A phenylalanine in a loop is the most distinctive residue of this site on the large ribosomal subunit protein uL5 of Albidiferax ferrireducens. Nearby lie isoleucines, lysines and the face of a β-sheet. The binder is a 77-residue miniprotein that starts with its third helix against this surface.

Target sequence: MARLQQHFREKLAPELMAKFGYTSPMQVPRLTKITLNMGVSEAVADKKVMDHAVSDLGKIAGQKPVVTMSKKAIAGFKIRENQAIGCMVTLRGVQMFEFLDRFVTVALPRVRDFRGISGRAFDGRGNYNIGVKEQIIFPEIEYDKVDALRGLNISITTTAKTDEECKALLTGFRFPFKN

Starting binder: GRYRKLSPEEKEAYVGMDHDDLIELVVSNAIRQLEQEKDDKGPNTPEQLMVIASVMRNQLWKMTPEQIVEKLAEYLQ

Co-folded model of the target and the binder:
Amino acid sequence: MARLQQHFREKLAPELMAKFGYTSPMQVPRLTKITLNMGVSEAVADKKVMDHAVSDLGKIAGQKPVVTMSKKAIAGFKIRENQAIGCMVTLRGVQMFEFLDRFVTVALPRVRDFRGISGRAFDGRGNYNIGVKEQIIFPEIEYDKVDALRGLNISITTTAKTDEECKALLTGFRFPFKN
Amino acid sequence: GRYRKLSPEEKEAYVGMDHDDLIELVVSNAIRQLEQEKDDKGPNTPEQLMVIASVMRNQLWKMTPEQIVEKLAEYLQ
Repeated sequence: MARLQQHFREKLAPELMAKFGYTSPMQVPRLTKITLNMGVSEAVADKKVMDHAVSDLGKIAGQKPVVTMSKKAIAGFKIRENQAIGCMVTLRGVQMFEFLDRFVTVALPRVRDFRGISGRAFDGRGNYNIGVKEQIIFPEIEYDKVDALRGLNISITTTAKTDEECKALLTGFRFPFKN
Repeated sequence: GRYRKLSPEEKEAYVGMDHDDLIELVVSNAIRQLEQEKDDKGPNTPEQLMVIASVMRNQLWKMTPEQIVEKLAEYLQ
């Protein structure tokens, strides 16, 4: 059992149950999945960019990503219909909690000028989204061997019904919220 | 309309925002507009929109605050 998974079961879930007055353990919000993605619109001009993005994301996630195709063109950001625009991978279970642990304890402290993560990036449906500007904050990435610095998006999906519950859950996992 | 002229006061207020918060404001408004688009192909999936948001961030991170505010104006009502 991953360290944070055990922490949730033994300490965090009871604390949330008391905090929000849940009558059943099944009401306690929990993590469902973490989705990682890299957007690389420039891959249209250079196929090697996509291969590098897939490689980088695979190292970070520990799973092989899938390439994402756009459905519709998007003016203003140079995205065409039916074009490879990036890659993504979904983490669940043990792999999800192991990624979360590395992200919060190792990667986030390496962010340049890090002042905490936004307390406003909740979507009202139990999701939290974080953009990371440089993949090199992850220990799996060797700075000297990257072809280019690339950002990625991390989407954390939960069973929380409100932003307040979602934030309390993530705070219990030691997310360093600012505000 | 499709493009809104910002007053000098509005532009200065947006330019003064935290850089990351300004970028996320552009991304969130653009993604919301894409979710609401109605055409024969239907909207992009949530998974596609996640990747699209990352593409937008990569471009916006290279812009000055003034350039980012110009992008924001394209998505404001």

All structures here are predicted, and each outcome is computed from them, not measured. Residues are the binder's unless marked as the target's. Each trial is compared with the parent sequence, the best design so far, and mutations carry forward only where stated.

## Trial 1

Problem: What does E37D+K41T+M56V do to predicted affinity?

Solution: Predicted affinity is lower. In the loop before helix 3, the shorter Asp37 and Thr41 lose salt bridges to target Lys72 and Glu81, respectively. Val56 in helix 3 still touches target Phe77, so the loop changes may be responsible, though none is isolated.

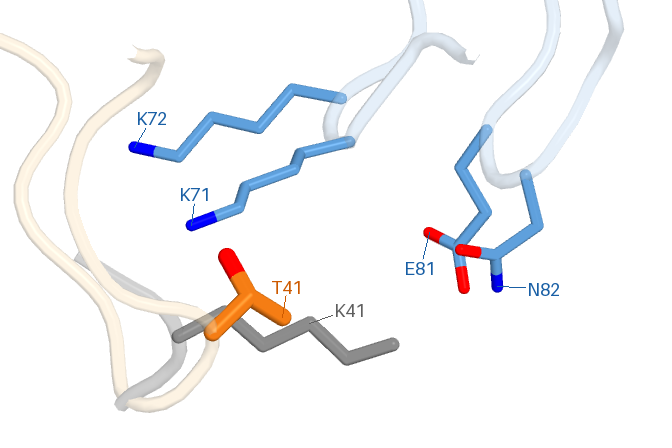
K41T beside target Lys71, Lys72 and Glu81, with the old side chain gray, the new one orange and target residues blue. Here and below, any dashes link polar atoms that lie close in one sampled model; the text follows the consensus of the predictions, so the two can differ.

## Trial 2

Problem: How does D39E+K41A+V55T fare?

Solution: It comes out behind in the prediction. Positions 39 and 41 lose their salt bridges. Thr55 hydrogen-bonds to the backbone of target Ile85, but its hydroxyl may be a poor neighbour for the nonpolar target Ile79.

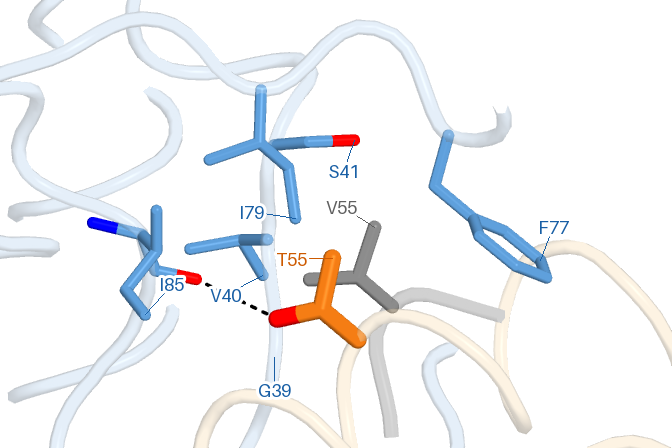
V55T near target Ser41, Ile79 and Ile85.

## Trial 3

Problem: What follows from Q48T+W61Y+Y75T?

Solution: The set is predicted to be harmless. In helix 3, Thr48 exchanges a hydrogen bond to the backbone of target Met69 for contact with target Thr68, while Tyr61, smaller than tryptophan, keeps only target Lys133. Thr75 in helix 4 lets go of target Phe77. New packing between Val55 and target Ile85 may compensate.

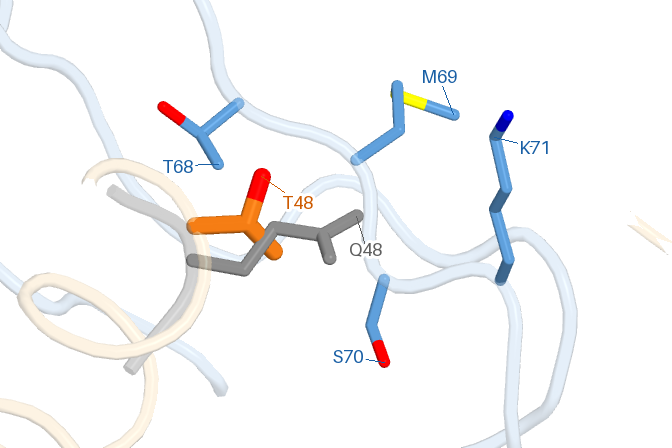
Q48T beside target Thr68 and Met69.

## Trial 4

Problem: Where does R4K+P43S leave the design?

Solution: Predicted affinity is about the same. Both loop positions have little or no target contact, before or after. Lys41 also loses its salt bridge to target Glu81, suggesting that this pairing is dispensable.

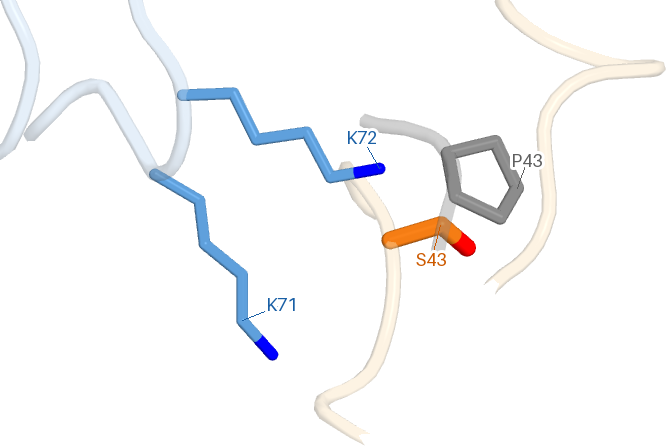
P43S near target Lys71 and Lys72.

## Trial 5

Problem: What is expected of V51Q+S54T+K71A?

Solution: This is expected to be a much weaker binder. No reliable complex emerges, so only the old contacts offer clues. In helix 3, Val51 sits against target Asn37, Thr68, Ile85, Gly86 and Met88, and Ser54 hydrogen-bonds to target Asn37. Larger side chains plausibly crowd this close fit. Alanine also cannot reproduce the bond from Lys71 in helix 4 to the backbone of target Gly76.

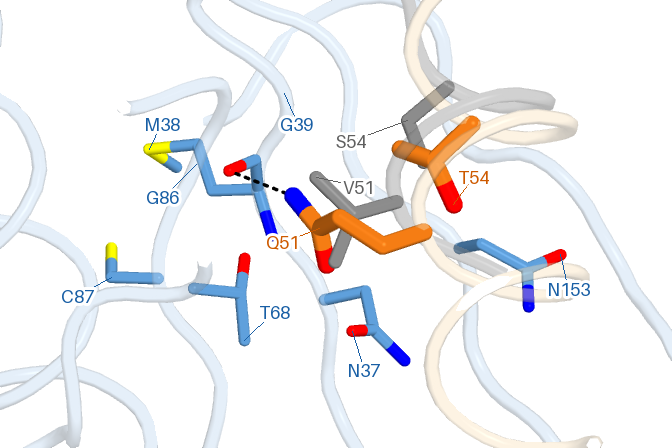
V51Q+S54T near target Asn37, Thr68 and Gly86.

## Trial 6

Problem: How does E37Y+E47T+Q48S compare with the parent sequence?

Solution: Its predicted affinity is lower. Uncharged Tyr37 forfeits the salt bridge to target Lys72, and Ser48 falls short of target Met69, while Thr47 in helix 3 still touches target Met88. Trial 3 tolerates losing the same bond at position 48, making position 37 the likelier cause.

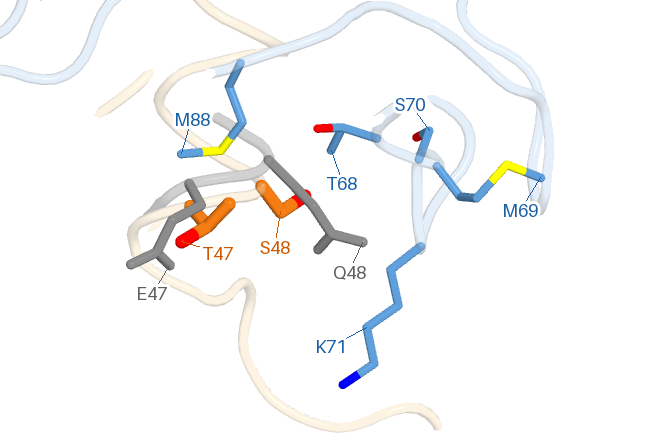
E47T+Q48S near target Thr68, Met69 and Met88.

## Trial 7

Problem: What comes of Q33V+M50A+K71Q?

Solution: It comes out about level in the prediction. Position 33 in helix 2 stays off the interface. Ala50 in helix 3 gives up methionine's packing against target Thr35 and Ser155, and Gln71 loses the bond to target Gly76. Neither interaction seems essential.

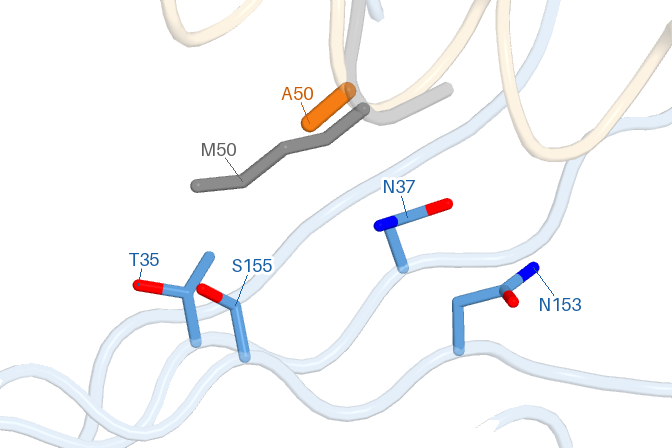
M50A near target Thr35, Asn37 and Ser155.

## Trial 8

Problem: What does S28R+R57Y do?

Solution: Predicted affinity is higher, and both mutations join the parent sequence. In helix 3, Tyr57 lies against target Asn153, where arginine made a hydrogen bond, and Ser54 gains packing and a backbone bond with target Asn37. The flat ring may help seat the helix. Position 28 in helix 2 has no lasting contact either way, but its share cannot be separated.

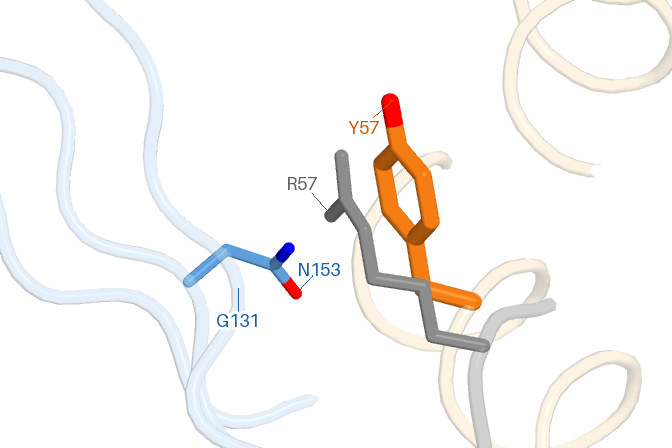
R57Y beside target Gly131 and Asn153.

## Trial 9

Problem: How does S54E+N58A fare?

Solution: The pair is predicted to be very harmful. From helix 3, Ser54 bonds to the target backbone at Asn37 and Gly39, and Asn58 at target Gly39 and Gly151. Glu54 instead leans on target Leu152 and Asn153, while Ala58 loses contact. Short polar side chains seem suited to this accessible backbone.

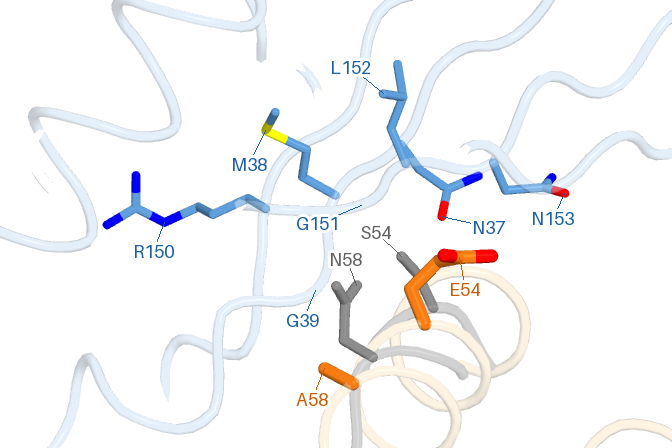
S54E+N58A near target Asn37, Gly39, Gly151 and Asn153.

## Trial 10

Problem: What is expected of K41M+I52V+Q59M?

Solution: A weaker binder is expected. In helix 3, Met59 stays against target Phe77 but cannot make glutamine's hydrogen bonds to that residue's backbone and to target Ser41. The smaller Val52 only grazes target Ile74, and Met41 touches target Glu81 without pairing charges. Any of these losses could contribute.

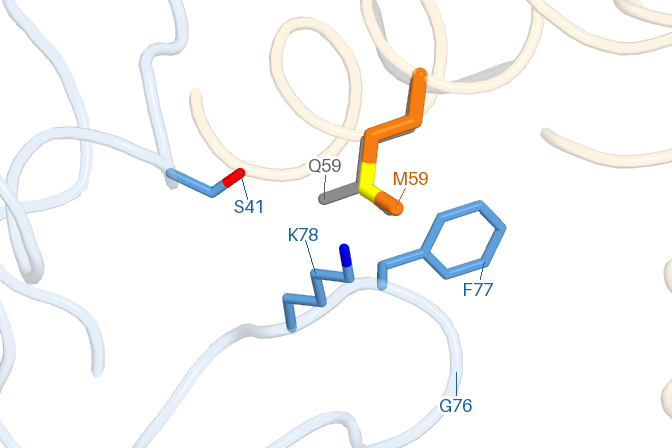
Q59M beside target Ser41, Phe77 and Lys78.

## Trial 11

Problem: Where does E37D+L60K place the design?

Solution: It comes out far behind in the prediction, with no dependable binding arrangement. Leu60 in helix 3 normally covers part of target Phe77, where a charge would probably be costly to bury. Shortening Glu37 may also sacrifice its salt bridge to target Lys72.

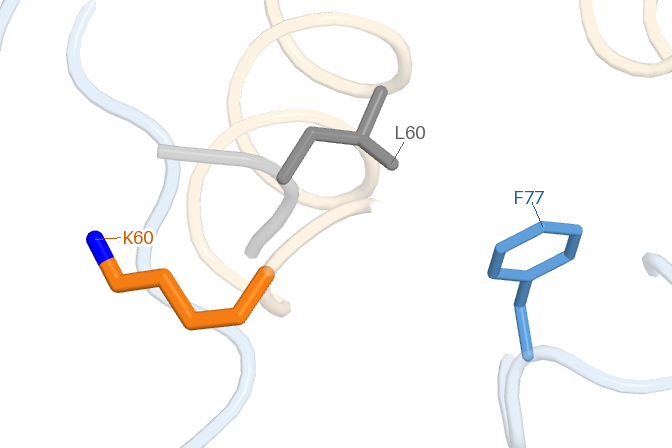
L60K beside target Phe77.

## Trial 12

Problem: What happens with E37D+Q59L+L60K?

Solution: Predicted affinity is again much lower, and the binder cannot be placed reliably. Leucine at 59 offers nonpolar surface but lacks the amide that bonds to target Ser41 and Phe77, and it does not rescue the other two mutations.

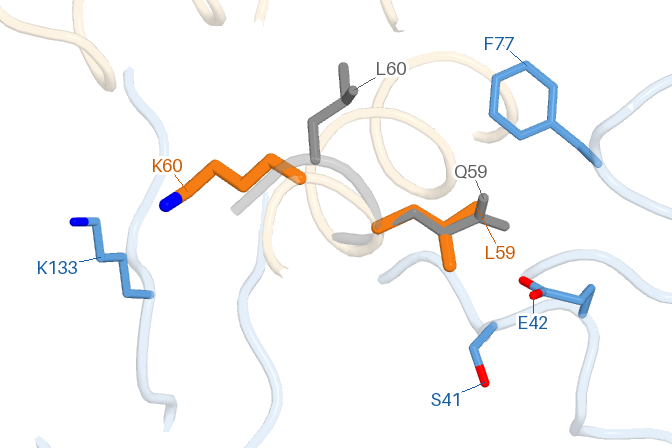
Q59L+L60K near target Ser41 and Phe77.

## Trial 13

Problem: What follows from P43S+S54Q+W61Y?

Solution: The combination is predicted to be harmful. Gln54 spreads over target Met38, Gly39, Gly151 and Leu152 without serine's hydrogen bonds. Ser43 loses a backbone bond to target Lys71, and Tyr61 retains only target Lys133. Since P43S and W61Y each appear in earlier neutral trials, suspicion falls on position 54.

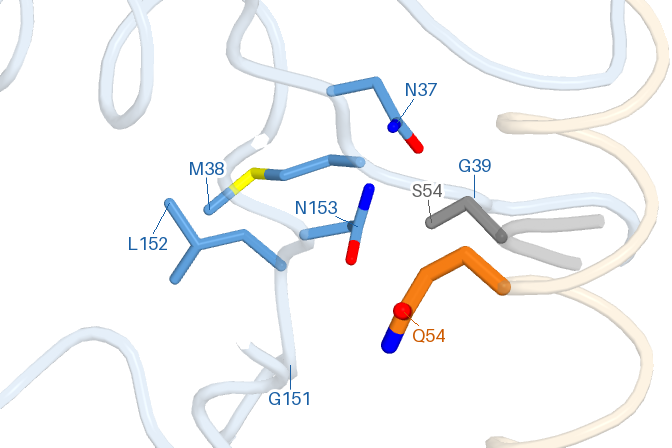
S54Q near target Asn37, Gly39 and Leu152.

## Trial 14

Problem: How does D39Q+N58R+L60M compare?

Solution: It is expected to be a weaker binder. Arg58 keeps a bond to target Gly39 and gains a salt bridge to target Glu42, while Met60 still meets target Phe77. However, Gln39 loses the salt bridge to target Lys72, and Ser54 and Val55 lose some contact with the sheet, perhaps because bulky arginine shifts the helix.

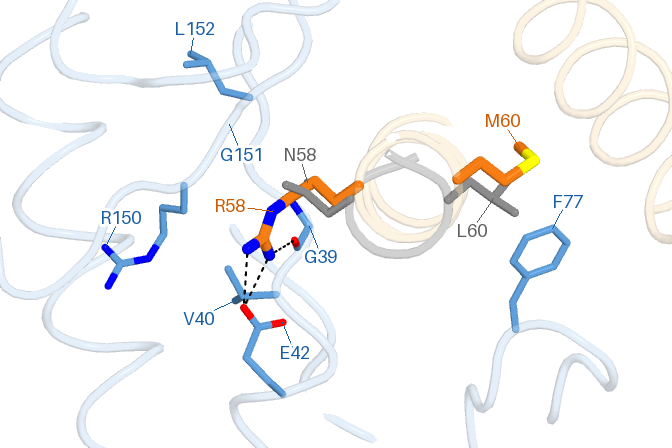
N58R+L60M near target Gly39, Glu42 and Phe77.

## Trial 15

Problem: What does E37D+Q59K+Y75R do?

Solution: Predicted affinity is lower. Asp37 again lacks the salt bridge to target Lys72. Lys59 keeps the bond to target Ser41 but loses the one to target Phe77, and Arg75 leaves that ring for the backbone of target Ala75. The cost may be shared.

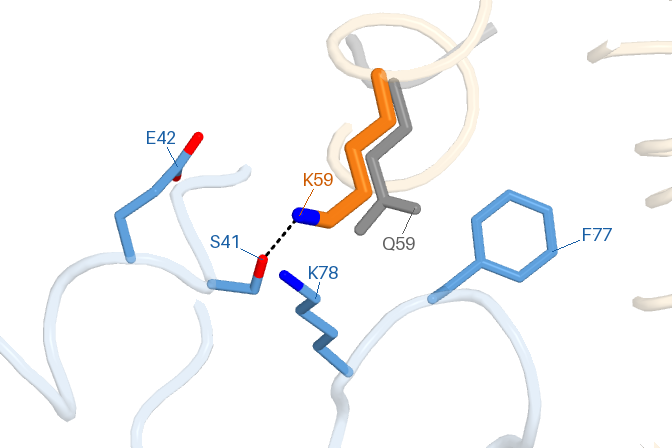
Q59K beside target Ser41 and Phe77.

## Trial 16

Problem: What comes of D39Q+V55Q+Y75S?

Solution: The prediction puts it far behind, without a trustworthy complex. Val55 normally nestles among target Gly39, Ser41, Ile79 and Ile85, where a long polar glutamine probably fits badly. The other mutations remove a charge facing target Lys72 and a ring beside target Phe77, but such losses accompany milder outcomes in trials 14 and 3.

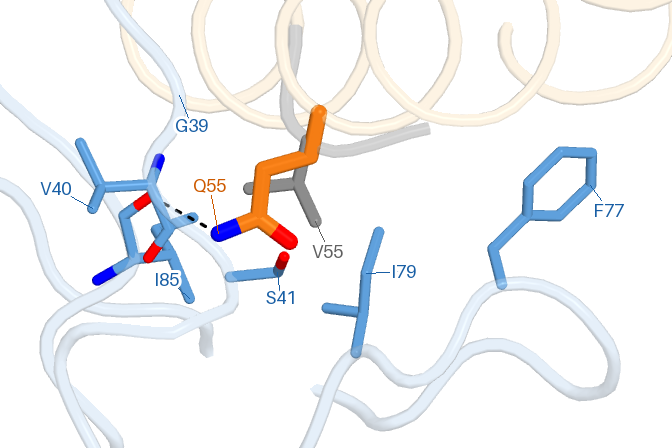
V55Q among target Gly39, Ser41, Ile79 and Ile85.

## Trial 17

Problem: How does E24H+K41P+M50G fare?

Solution: It comes out ahead in the prediction, and all three mutations are kept. His24 in helix 2 newly touches target Ala121. Pro41 trades the salt bridge to target Glu81 for packing and a backbone bond to target Lys71, possibly stiffening the loop. Gly50 gives up contact with target Thr35.

Elsewhere, Asp18 and Asp20 pair with target Lys178, and Asp21 bonds to target Ser118. This wider footprint may outweigh the salt bridges lost from Asp20 to target Lys133 and from Asp39 to target Lys72.

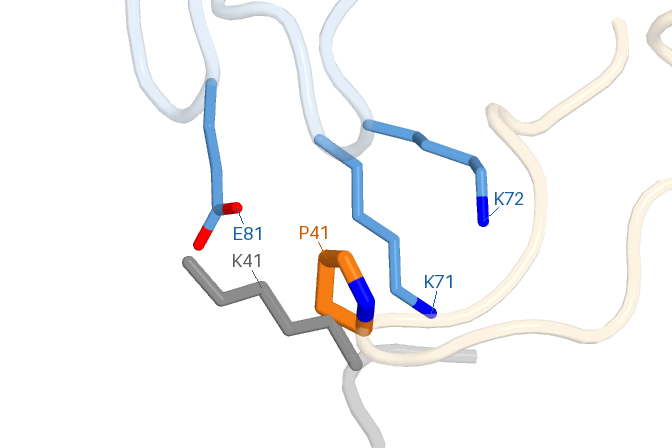
K41P beside target Lys71, Lys72 and Glu81.

## Trial 18

Problem: What is expected of Q48R+V51E+N58D?

Solution: Predicted affinity is much lower. Arg48 and Asp58 lose the bonds to the target backbone at Met69 and Gly39, and Glu51 keeps only target Thr68 and Met88. Charges are probably hard to accommodate at these close contacts, although the effects are not separated.

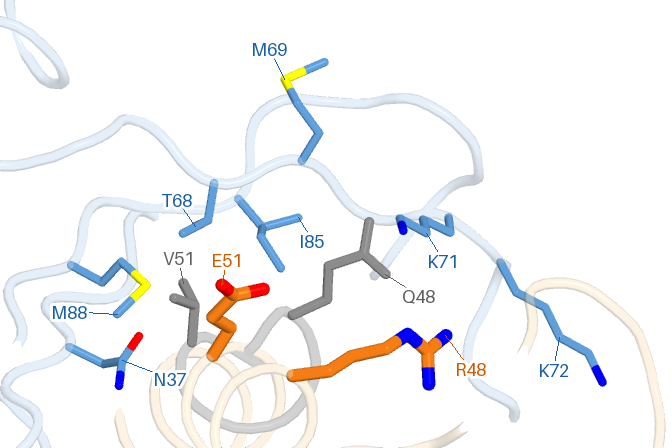
Q48R+V51E near target Thr68, Met69, Ile85 and Met88.

## The resulting design

The best design, from trial 17, carries E24H+S28R+K41P+M50G+R57Y. Its predicted affinity is much higher than the starting binder's, and its interface is modelled with confidence.

Final binder: GRYRKLSPEEKEAYVGMDHDDLIHLVVRNAIRQLEQEKDDPGPNTPEQLGVIASVMYNQLWKMTPEQIVEKLAEYLQ

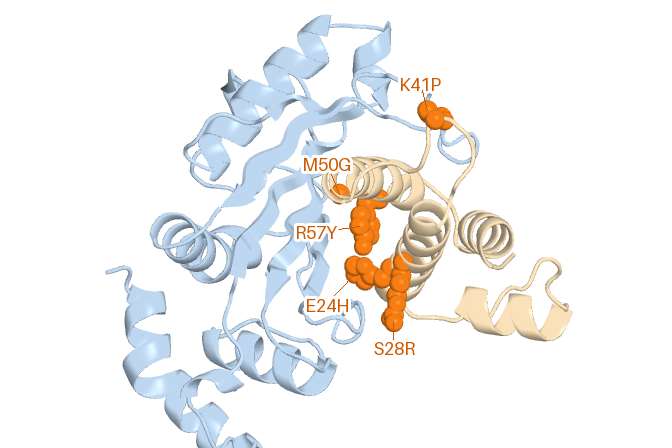
The final complex, with the target pale blue, the binder pale orange and side chains that differ from the start as orange spheres.

## What this target wants

The predictions favor a closely seated helix 3, although grouped mutations make each preference an inference. Compact nonpolar valines at 51 and 55 suit the sheet and target Ile79, while short, neutral Ser54 and Asn58 bond to the target backbone. Around target Phe77, they favor nonpolar packing from Met56 and Leu60, with a hydrogen bond from Gln59.

At the edges, they favor a glutamate at 37, long enough to reach target Lys72. Tyr57, Pro41 and added contacts from helix 2 accompany the gains, and position 50 appears to need no large side chain. The changes to avoid are longer or charged side chains at 51, 54, 55 and 58, loss of the amide at 58 or 59, and a charge at 60.